Substitutions in a nanobody designed against an Acidobacteriaceae inorganic diphosphatase

The target was an inorganic diphosphatase from Acidobacteriaceae.

Target sequence: MKSLTDPTKLKPINKKDDLLQVIIETPAGSRNKFAYDPDQGIFALKKVLPAGMVFPYDFGFLPQTIAPDGDPLDVLLLMDEPAFPGCAVHARLIGVIEGEQLDGKKKIRNDRCRCCRSQSHVR

Starting nanobody, numbered sequentially rather than by an antibody scheme: QVQLVESGGGLVQAGGSLRLSCAASGITFILNIMAWYRQDPGKQRALVARINNEGITHYDDSVKGRFTISRDNAKNTVHLQMNSLKPEDTAVYYCNALNFLRDIEYWGQGTQVTVSS

Predicted structure:
């Protein structure tokens, strides 16, 4: 049982340096979309992007968070080199991508994504 | 409400040019791969070109070198510059958006392009 780690339960903030801990799902340059499958406890191939297209950034999630759709909050990571599915990256929040939908004159939020820049501590 | 509104279609002589435009609303544009598809009479819809938010493009071989896809992320628009048009380019052209993060796809209503001999 000690080999089983639920990445959605990891700490989202390191209190010592206030960095976010982001779990990578899909690395930049990947045509494959990988995502954490909580039922199986693994990262799985979910989709393949159309021909000629790749993920432009590393994307992942922030543990211990819940977006309105029930999934953890999405994070776009700016990294010097792509990571891999399941990789934990310490990152600083630098912005938010906010999407909106309109229903008549009212704004209905959707498609939120946090923008973070990775921080290297192991050098 | 998501809307993709195409414009710029019409009748043009072979060898001529047209520029199609698609105005997008109700989507987070930068999270979408934008594309143009066309439907030839009596055939299924076929890819013409794709462009991601960073400007990486992909073209069907039949239009390479003649068509150019582009996007303006500030204006939420995507364009298809069609040069050296041939009668076989006659089709209904559709704007397409694919949210690569959410796997949600949207379609426009289409605009007719007719290339006469």
């Amino acid at each position: 049982m000690k080999s089983l780690t639920d990445p959605t339960k990891l700490k989202p903030i390191n209190k010592k340096d206030d960095l976010l801990q982001v779990i990578i799902e899909t690395p930049a340059g990947s045509r494959n979309k990988f995502a954490y499958d909580p039922d199986q406890g693994i990262f799985a191939l979910k989709k393949v992007l159309p021909a000629g297209m790749v993920f432009p950034y590393d994307f992942g999630f922030l543990p211990q968070t819940i977006a309105p759709d029930g999934d953890p909050l999405d994070v776009l990571l700016l990294m010097d080199e792509p990571a891999f599915p399941g990789c934990a990256v310490h990152a600083r929040l630098i912005g938010v991508i906010e999407g909106e939908q309109l229903d008549g004159k009212k704004k209905i939020r959707n498609d939120r994504c946090r923008c973070c820049r990775s921080q290297s501590h192991v050098r | 409400q998501v809307q993709l509104v195409e414009s710029g279609g019409g009748l043009v002589q072979a060898g001529g040019s047209l520029r199609l435009s698609c105005a997008a609303s109700g989507i987070t544009f930068i999270l979408n791969i934008m594309a143009w598809y066309r439907q030839d009479p009596g055939k299924q819809r076929a890819l013409v070109a794709r462009i991601n938010n960073e400007g990486i493009t992909h073209y069907d071989d039949s239009v390479k070198g003649r068509f150019t896809i582009s996007r303006d992320n500030a204006k939420n628009t995507v364009h298809l510059q069609m040069n050296s048009l041939k009668p076989e380019d006659t089709a209904v052209y559709y704007c397409n958006a694919l949210n690569f993060l959410r796997d949600i796809e949207y379609w426009g209503q289409g605009t007719q392009v007719t290339v006469s001999s």

Structures and changes in binding were computed and scored by a predictive model, not measured in experiments.

1. The first variant, N52Y+L101Y, altered the starting design in CDR2 and CDR3. Asn52 had only grazed target Met53 and Val54, whereas Leu101 had rested against target Phe59 and Asp74 and made a backbone hydrogen bond to target Lys33. The pair was predicted to be severely damaging, and the starting design remained the parent. The model could not place the variant reliably on the target. A tyrosine may have been too bulky at either site, but the two effects could not be separated.

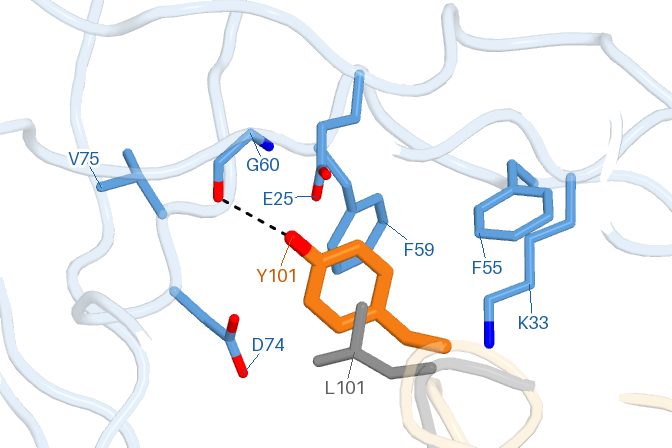
The L101Y substitution is shown near target Lys33, Phe59 and Asp74, with the old side chain in gray, the new one in orange and target residues in blue. In every panel, a dashed line is a polar contact in that particular model; only those that persist from model to model count as bonds in the text.

2. T57W+H58Y changed neighboring residues in CDR2. Thr57 had made marginal contact with target Met53, and His58 had lain against target Ala51 and Gly52. This variant ranked better and became the parent. Trp57 remained peripheral, and Tyr58 covered the same loop as the histidine. In CDR3, Arg102 gave up its salt bridge to target Asp69 and engaged target Asp111 and the Arg112 backbone. A larger ring may have suited the flat Ala51–Gly52 surface, although neither substitution was tested alone.

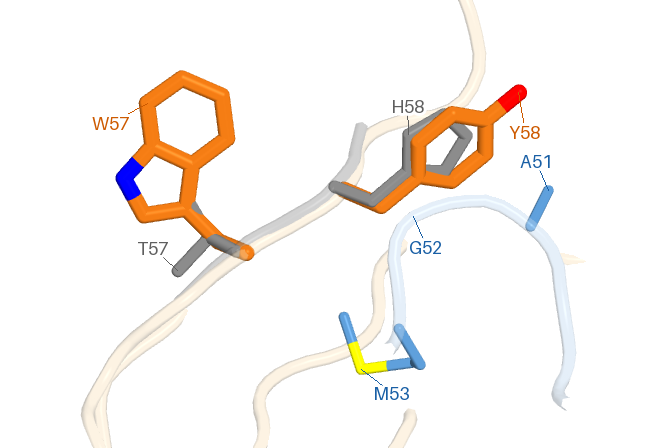
H58Y and T57W are shown with target Ala51, Gly52 and Met53.

3. R50M+D103Y replaced two charged residues. Arg50 in CDR2 had contacted target Pro50 and Met53 and hydrogen-bonded to the target's Ala51 backbone. Asp103 in CDR3 had formed a salt bridge with target Lys33 and touched Lys47. Predicted binding was greatly impaired, so the parent was kept. Met50 retained the nonpolar contacts without the hydrogen bond, and Tyr103 met target Lys46 and Lys47. The nanobody shifted, pulling Tyr58 and Leu98 off the target's Pro50–Gly52 loop. Loss of an arginine anchor was a plausible cause, though the tyrosine may have contributed.

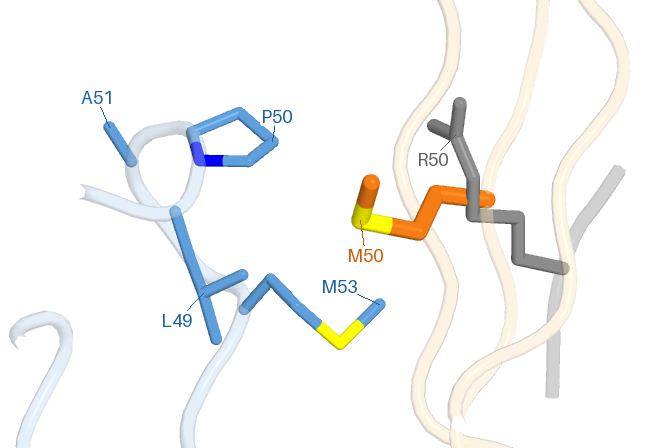
R50M is shown beside target Pro50, Ala51 and Met53.

4. In N52A+R102L, the lightly engaged Asn52 of CDR2 was changed together with Arg102 of CDR3, which had formed salt bridges with target Asp74 and Asp111 and a hydrogen bond to the target's Arg112 backbone. The variant was far inferior by the score and was discarded. No dependable binding mode emerged. Leucine may have been a poor match for the acidic patch, or Asn52 may have helped to shape CDR2.

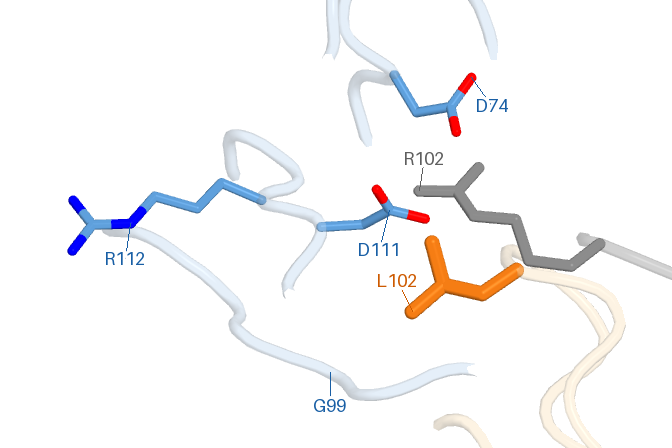
R102L is shown with target Asp74, Asp111 and Arg112.

5. G26Y+N99P modified CDR1 and CDR3. Gly26 had skirted target residues Glu100 to Leu102, and Asn99 had hydrogen-bonded to target Asp111. The combination ranked much worse and was not retained. Tyr26 reached target Gln101 and Leu102, but Pro99 lost the hydrogen bond and only brushed target Lys47. In CDR2, the Arg50 hydrogen bond and the Tyr58 contacts also disappeared. Removing a glycine or adding a proline restricts the backbone, so either substitution could have distorted a loop.

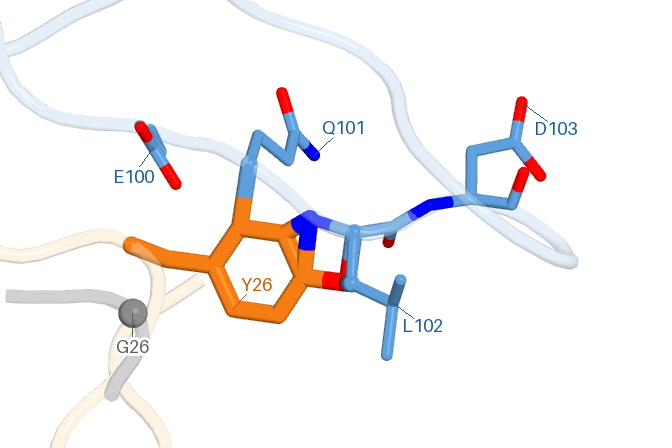
G26Y is shown next to target Glu100, Gln101 and Leu102.

6. D103F was a single substitution of the CDR3 aspartate that had paired with target Lys33 and touched Lys47. It was predicted to be advantageous and was carried forward. Phe103 lay against both lysines and extended to target Val48 and Leu49, while Leu31 in CDR1 gained contact with target Ile97. Lysine has a long hydrocarbon stem beneath its charge, and covering these stems and the adjacent nonpolar residues probably outweighed the lost salt bridge.

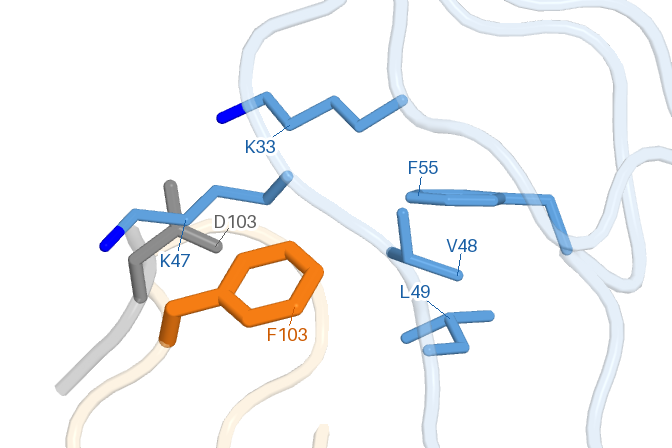
D103F is shown among target Lys33, Lys47, Val48 and Leu49.

7. Y58L+R102L placed leucines in CDR2 and CDR3. Tyr58 had covered target Ala51 and Gly52, and Arg102 had bridged target Asp74 and Asp111. The substitutions were predicted to impair binding severely, and the parent stood. Leu58 kept only glancing contacts, and the nanobody's Leu102 met target Gln101 instead of the aspartates. Nanobody Asn53 also lost its hydrogen bond to target Tyr57. The missing ring at position 58, a nonpolar group near the acidic patch, or both could have been responsible.

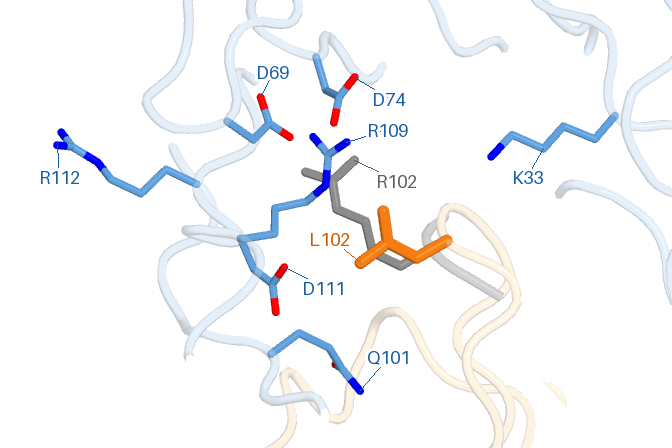
R102L is shown with target Asp74, Gln101 and Asp111.

8. I51L+R102Q combined a change at Ile51 of CDR2, which had scarcely reached target Met53, with another replacement of the arginine bridging target Asp74 and Asp111. The pair was predicted to be tolerated, with no clear gain, and was not adopted. Leu51 made no consistent contact, and Gln102 merely grazed target Gln101. The salt bridges therefore appeared dispensable, and their loss alone was unlikely to explain variants 4 and 7. Polar glutamine may have suited these charged surroundings better than leucine.

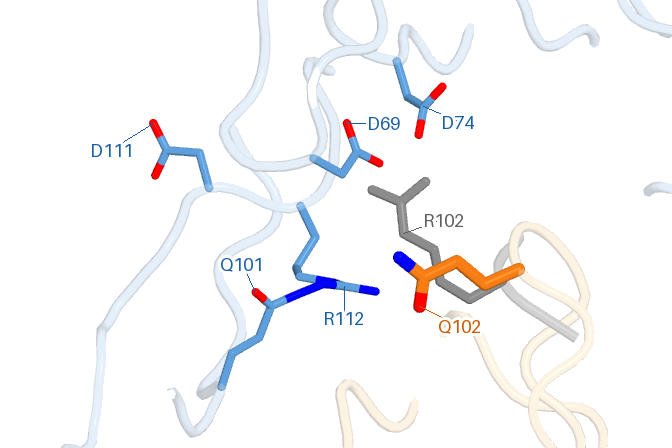
R102Q is shown near target Asp74, Gln101 and Asp111.

9. I56R replaced a CDR2 residue that had sat at the fringe of target Gly52, Met53 and Val54. The variant ranked about level with the parent, which was kept. Arg56 contacted target Val54 and donated a hydrogen bond to the target's Gly52 backbone. These additions brought no evident benefit, perhaps because a hydrogen bond at the edge of an interface competes with water.

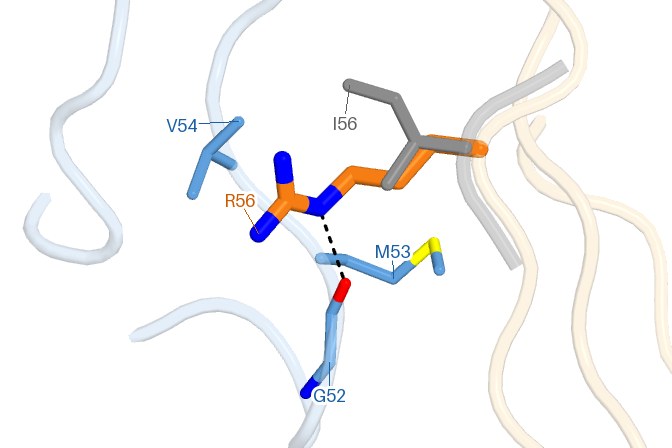
I56R is shown alongside target Gly52, Met53 and Val54.

10. I30V+F103L shortened two nonpolar side chains. Ile30 in CDR1 had contacted target Ile97, and Phe103 in CDR3 had spanned target Lys33, Lys47, Val48 and Leu49. This variant was inferior by the score and was set aside. Val30 almost lost touch with target Ile97, while Leu103 kept the lysines but no longer reached target Val48 or Leu49. CDR2 also lost contacts with target Tyr57. Reduced nonpolar coverage was the likely reason, although the share of each site was unresolved.

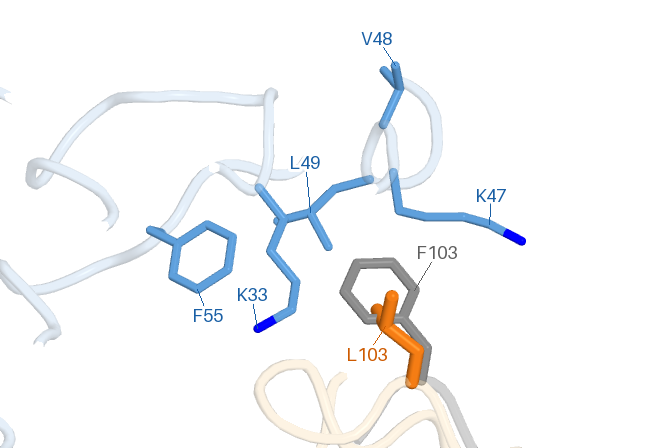
F103L is shown with target Lys33, Lys47, Val48 and Leu49.

11. R50F+F100M altered Arg50 of CDR2, which had held the target loop at Pro50, Ala51 and Met53, and Phe100 of CDR3, which had nestled against target Phe55, Pro56 and Phe59. The model predicted a large loss of binding, and the parent was unchanged. It found no convincing arrangement of the complex. Phenylalanine could not have supplied the arginine's hydrogen bond, and flexible methionine may have fitted the target's rings less well than a flat aromatic group.

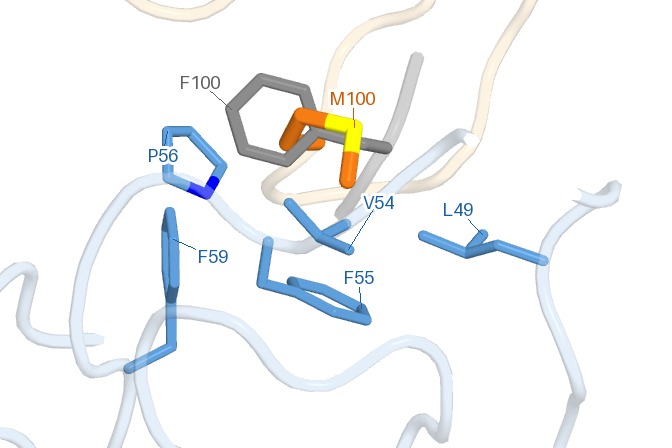
F100M is shown beside target Phe55, Pro56 and Phe59.

12. R50P+Y58W changed two CDR2 residues that had together gripped the target loop from Pro50 to Met53. It ranked far below the parent and was dropped. The new proline touched only target Met53, and Trp58 only target Gly52, leaving target Pro50 and Ala51 without these partners. Proline removed the hydrogen-bonding side chain and may have disturbed the nanobody's strand, so the result did not establish whether tryptophan was acceptable at position 58.

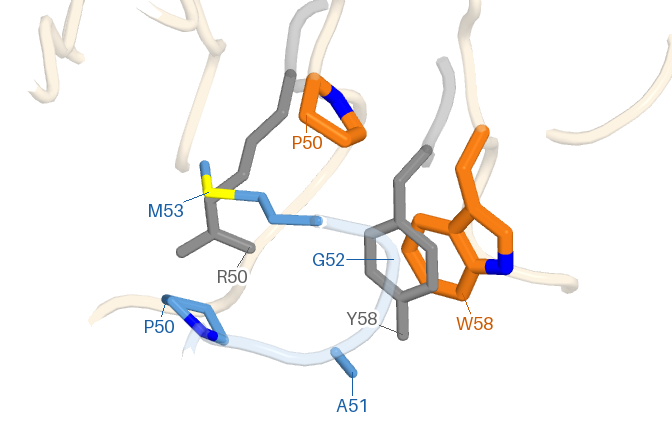
R50P and Y58W are shown with target Pro50, Ala51, Gly52 and Met53.

13. I56R+L101I paired the arginine at the CDR2 fringe with an isomer of Leu101 in CDR3. In the parent, that leucine had contacted target Phe59 and Cys113 and made the backbone hydrogen bond to target Lys33. The variant was predicted to improve binding and became the new parent. Ile101 preserved the hydrogen bond and the Phe59 contact while exchanging target Cys113 for Leu76, and Arg56 lay along target Met53 and Val54. Because I56R alone had been neutral, the gain probably came from the fit of the β-branched isoleucine, though cooperation between the two remained possible.

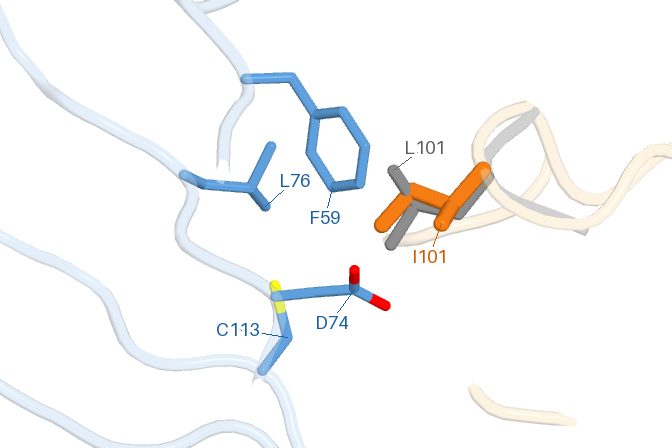
L101I is shown with target Phe59, Asp74, Leu76 and Cys113.

14. T28V+I101D changed Thr28 of CDR1, which had loosely bordered target Ile97 to Glu100, and Ile101 of CDR3, which had been seated against target Phe59 and Leu76. The pair was predicted to be damaging and was not carried forward. Val28 contacted target Gly99. Asp101 kept the backbone hydrogen bond and added a salt bridge to target Lys33, but it lost target Leu76 and lay close to target Asp74. Charge repulsion in a partly nonpolar site probably cost more than the salt bridge returned.

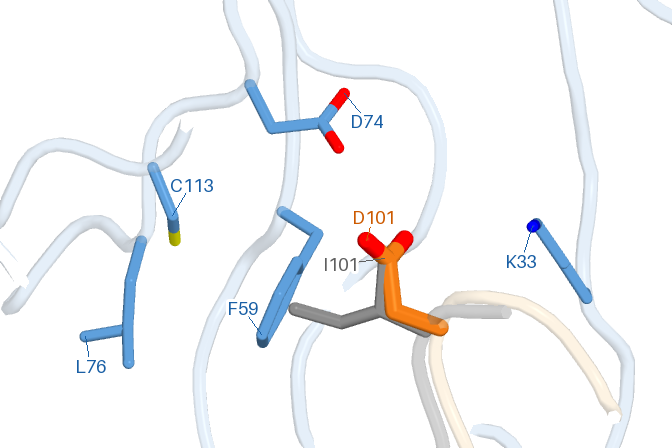
I101D is shown near target Lys33, Phe59, Asp74 and Leu76.

15. T28P changed only the CDR1 threonine at the margin of target Ile97 to Glu100. The score was essentially unchanged, and the parent was retained. Pro28 contacted target Gly99, as valine had done. This position thus seemed permissive, which supported assigning the loss in variant 14 mainly to Asp101.

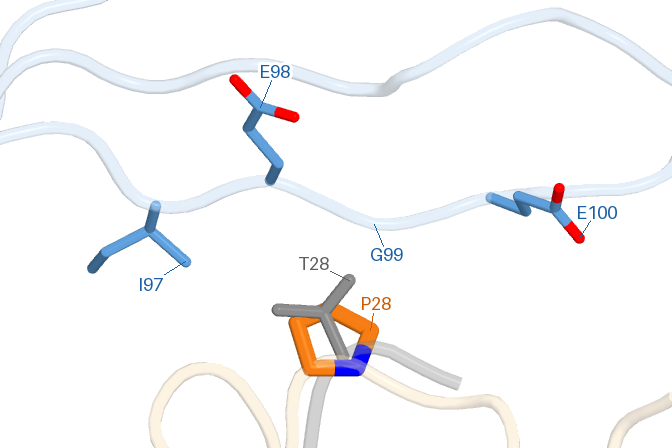
T28P is shown beside target Ile97, Glu98, Gly99 and Glu100.

16. I33M+I101F replaced Ile33 of CDR1, which had touched target Met53, and Ile101 of CDR3, with its contacts to target Lys33, Phe59 and Leu76. The variant ranked much worse and was rejected. Met33 retained the contact with target Met53. Phe101 met target Phe59, Asp74 and Cys113 but lost both Leu76 and the backbone hydrogen bond to Lys33. The ring was probably too large to let the backbone sit in place, consistent with the tyrosine in variant 1, although neither aromatic residue was tested alone.

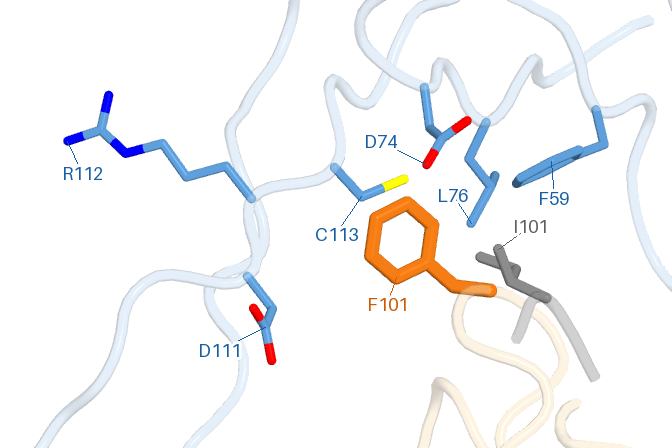
I101F is shown with target Phe59, Asp74, Leu76 and Cys113.

The best design overall was variant 13, which carried I56R+T57W+H58Y+L101I+D103F. It ranked far better than the starting design, and its interface was predicted with confidence.

Final sequence: QVQLVESGGGLVQAGGSLRLSCAASGITFILNIMAWYRQDPGKQRALVARINNEGRWYYDDSVKGRFTISRDNAKNTVHLQMNSLKPEDTAVYYCNALNFIRFIEYWGQGTQVTVSS

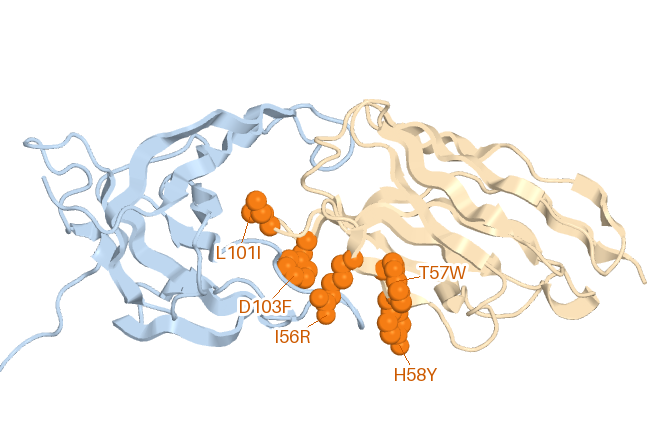
The final complex is shown with the target in pale blue, the nanobody in pale orange and the side chains that differ from the start as orange spheres.

The predictions favored a binder that covered the target's nonpolar surface while keeping its hydrogen bonds to the target backbone. In CDR3, they favored a compact, branched side chain at position 101, with isoleucine against target Phe59 and Leu76 and the backbone bonded to target Lys33. They also favored phenylalanine at 103 across target Lys33 and Lys47 to Leu49. Phe100, against target Phe55 and Pro56, appeared worth keeping, and position 102 accepted arginine or glutamine.

In CDR2, the preferred arrangement had Arg50 bonded to the target's Ala51 backbone, Tyr58 over target Ala51 and Gly52, and Asn53 and Glu54 bonded to target Tyr57. In CDR1, Ile30 and Leu31 covered target Ile97, and Ile33 met target Met53. Changes at the peripheral positions 28, 51 and 56 seemed to matter little.

The predictions disfavored variants that replaced Arg50 or Asn52, put an aromatic or acidic residue at 101, placed leucine at 102 or proline at 99, or shortened the side chains at 30 and 103. All of these came from paired substitutions, so the preference at each individual position remained an inference.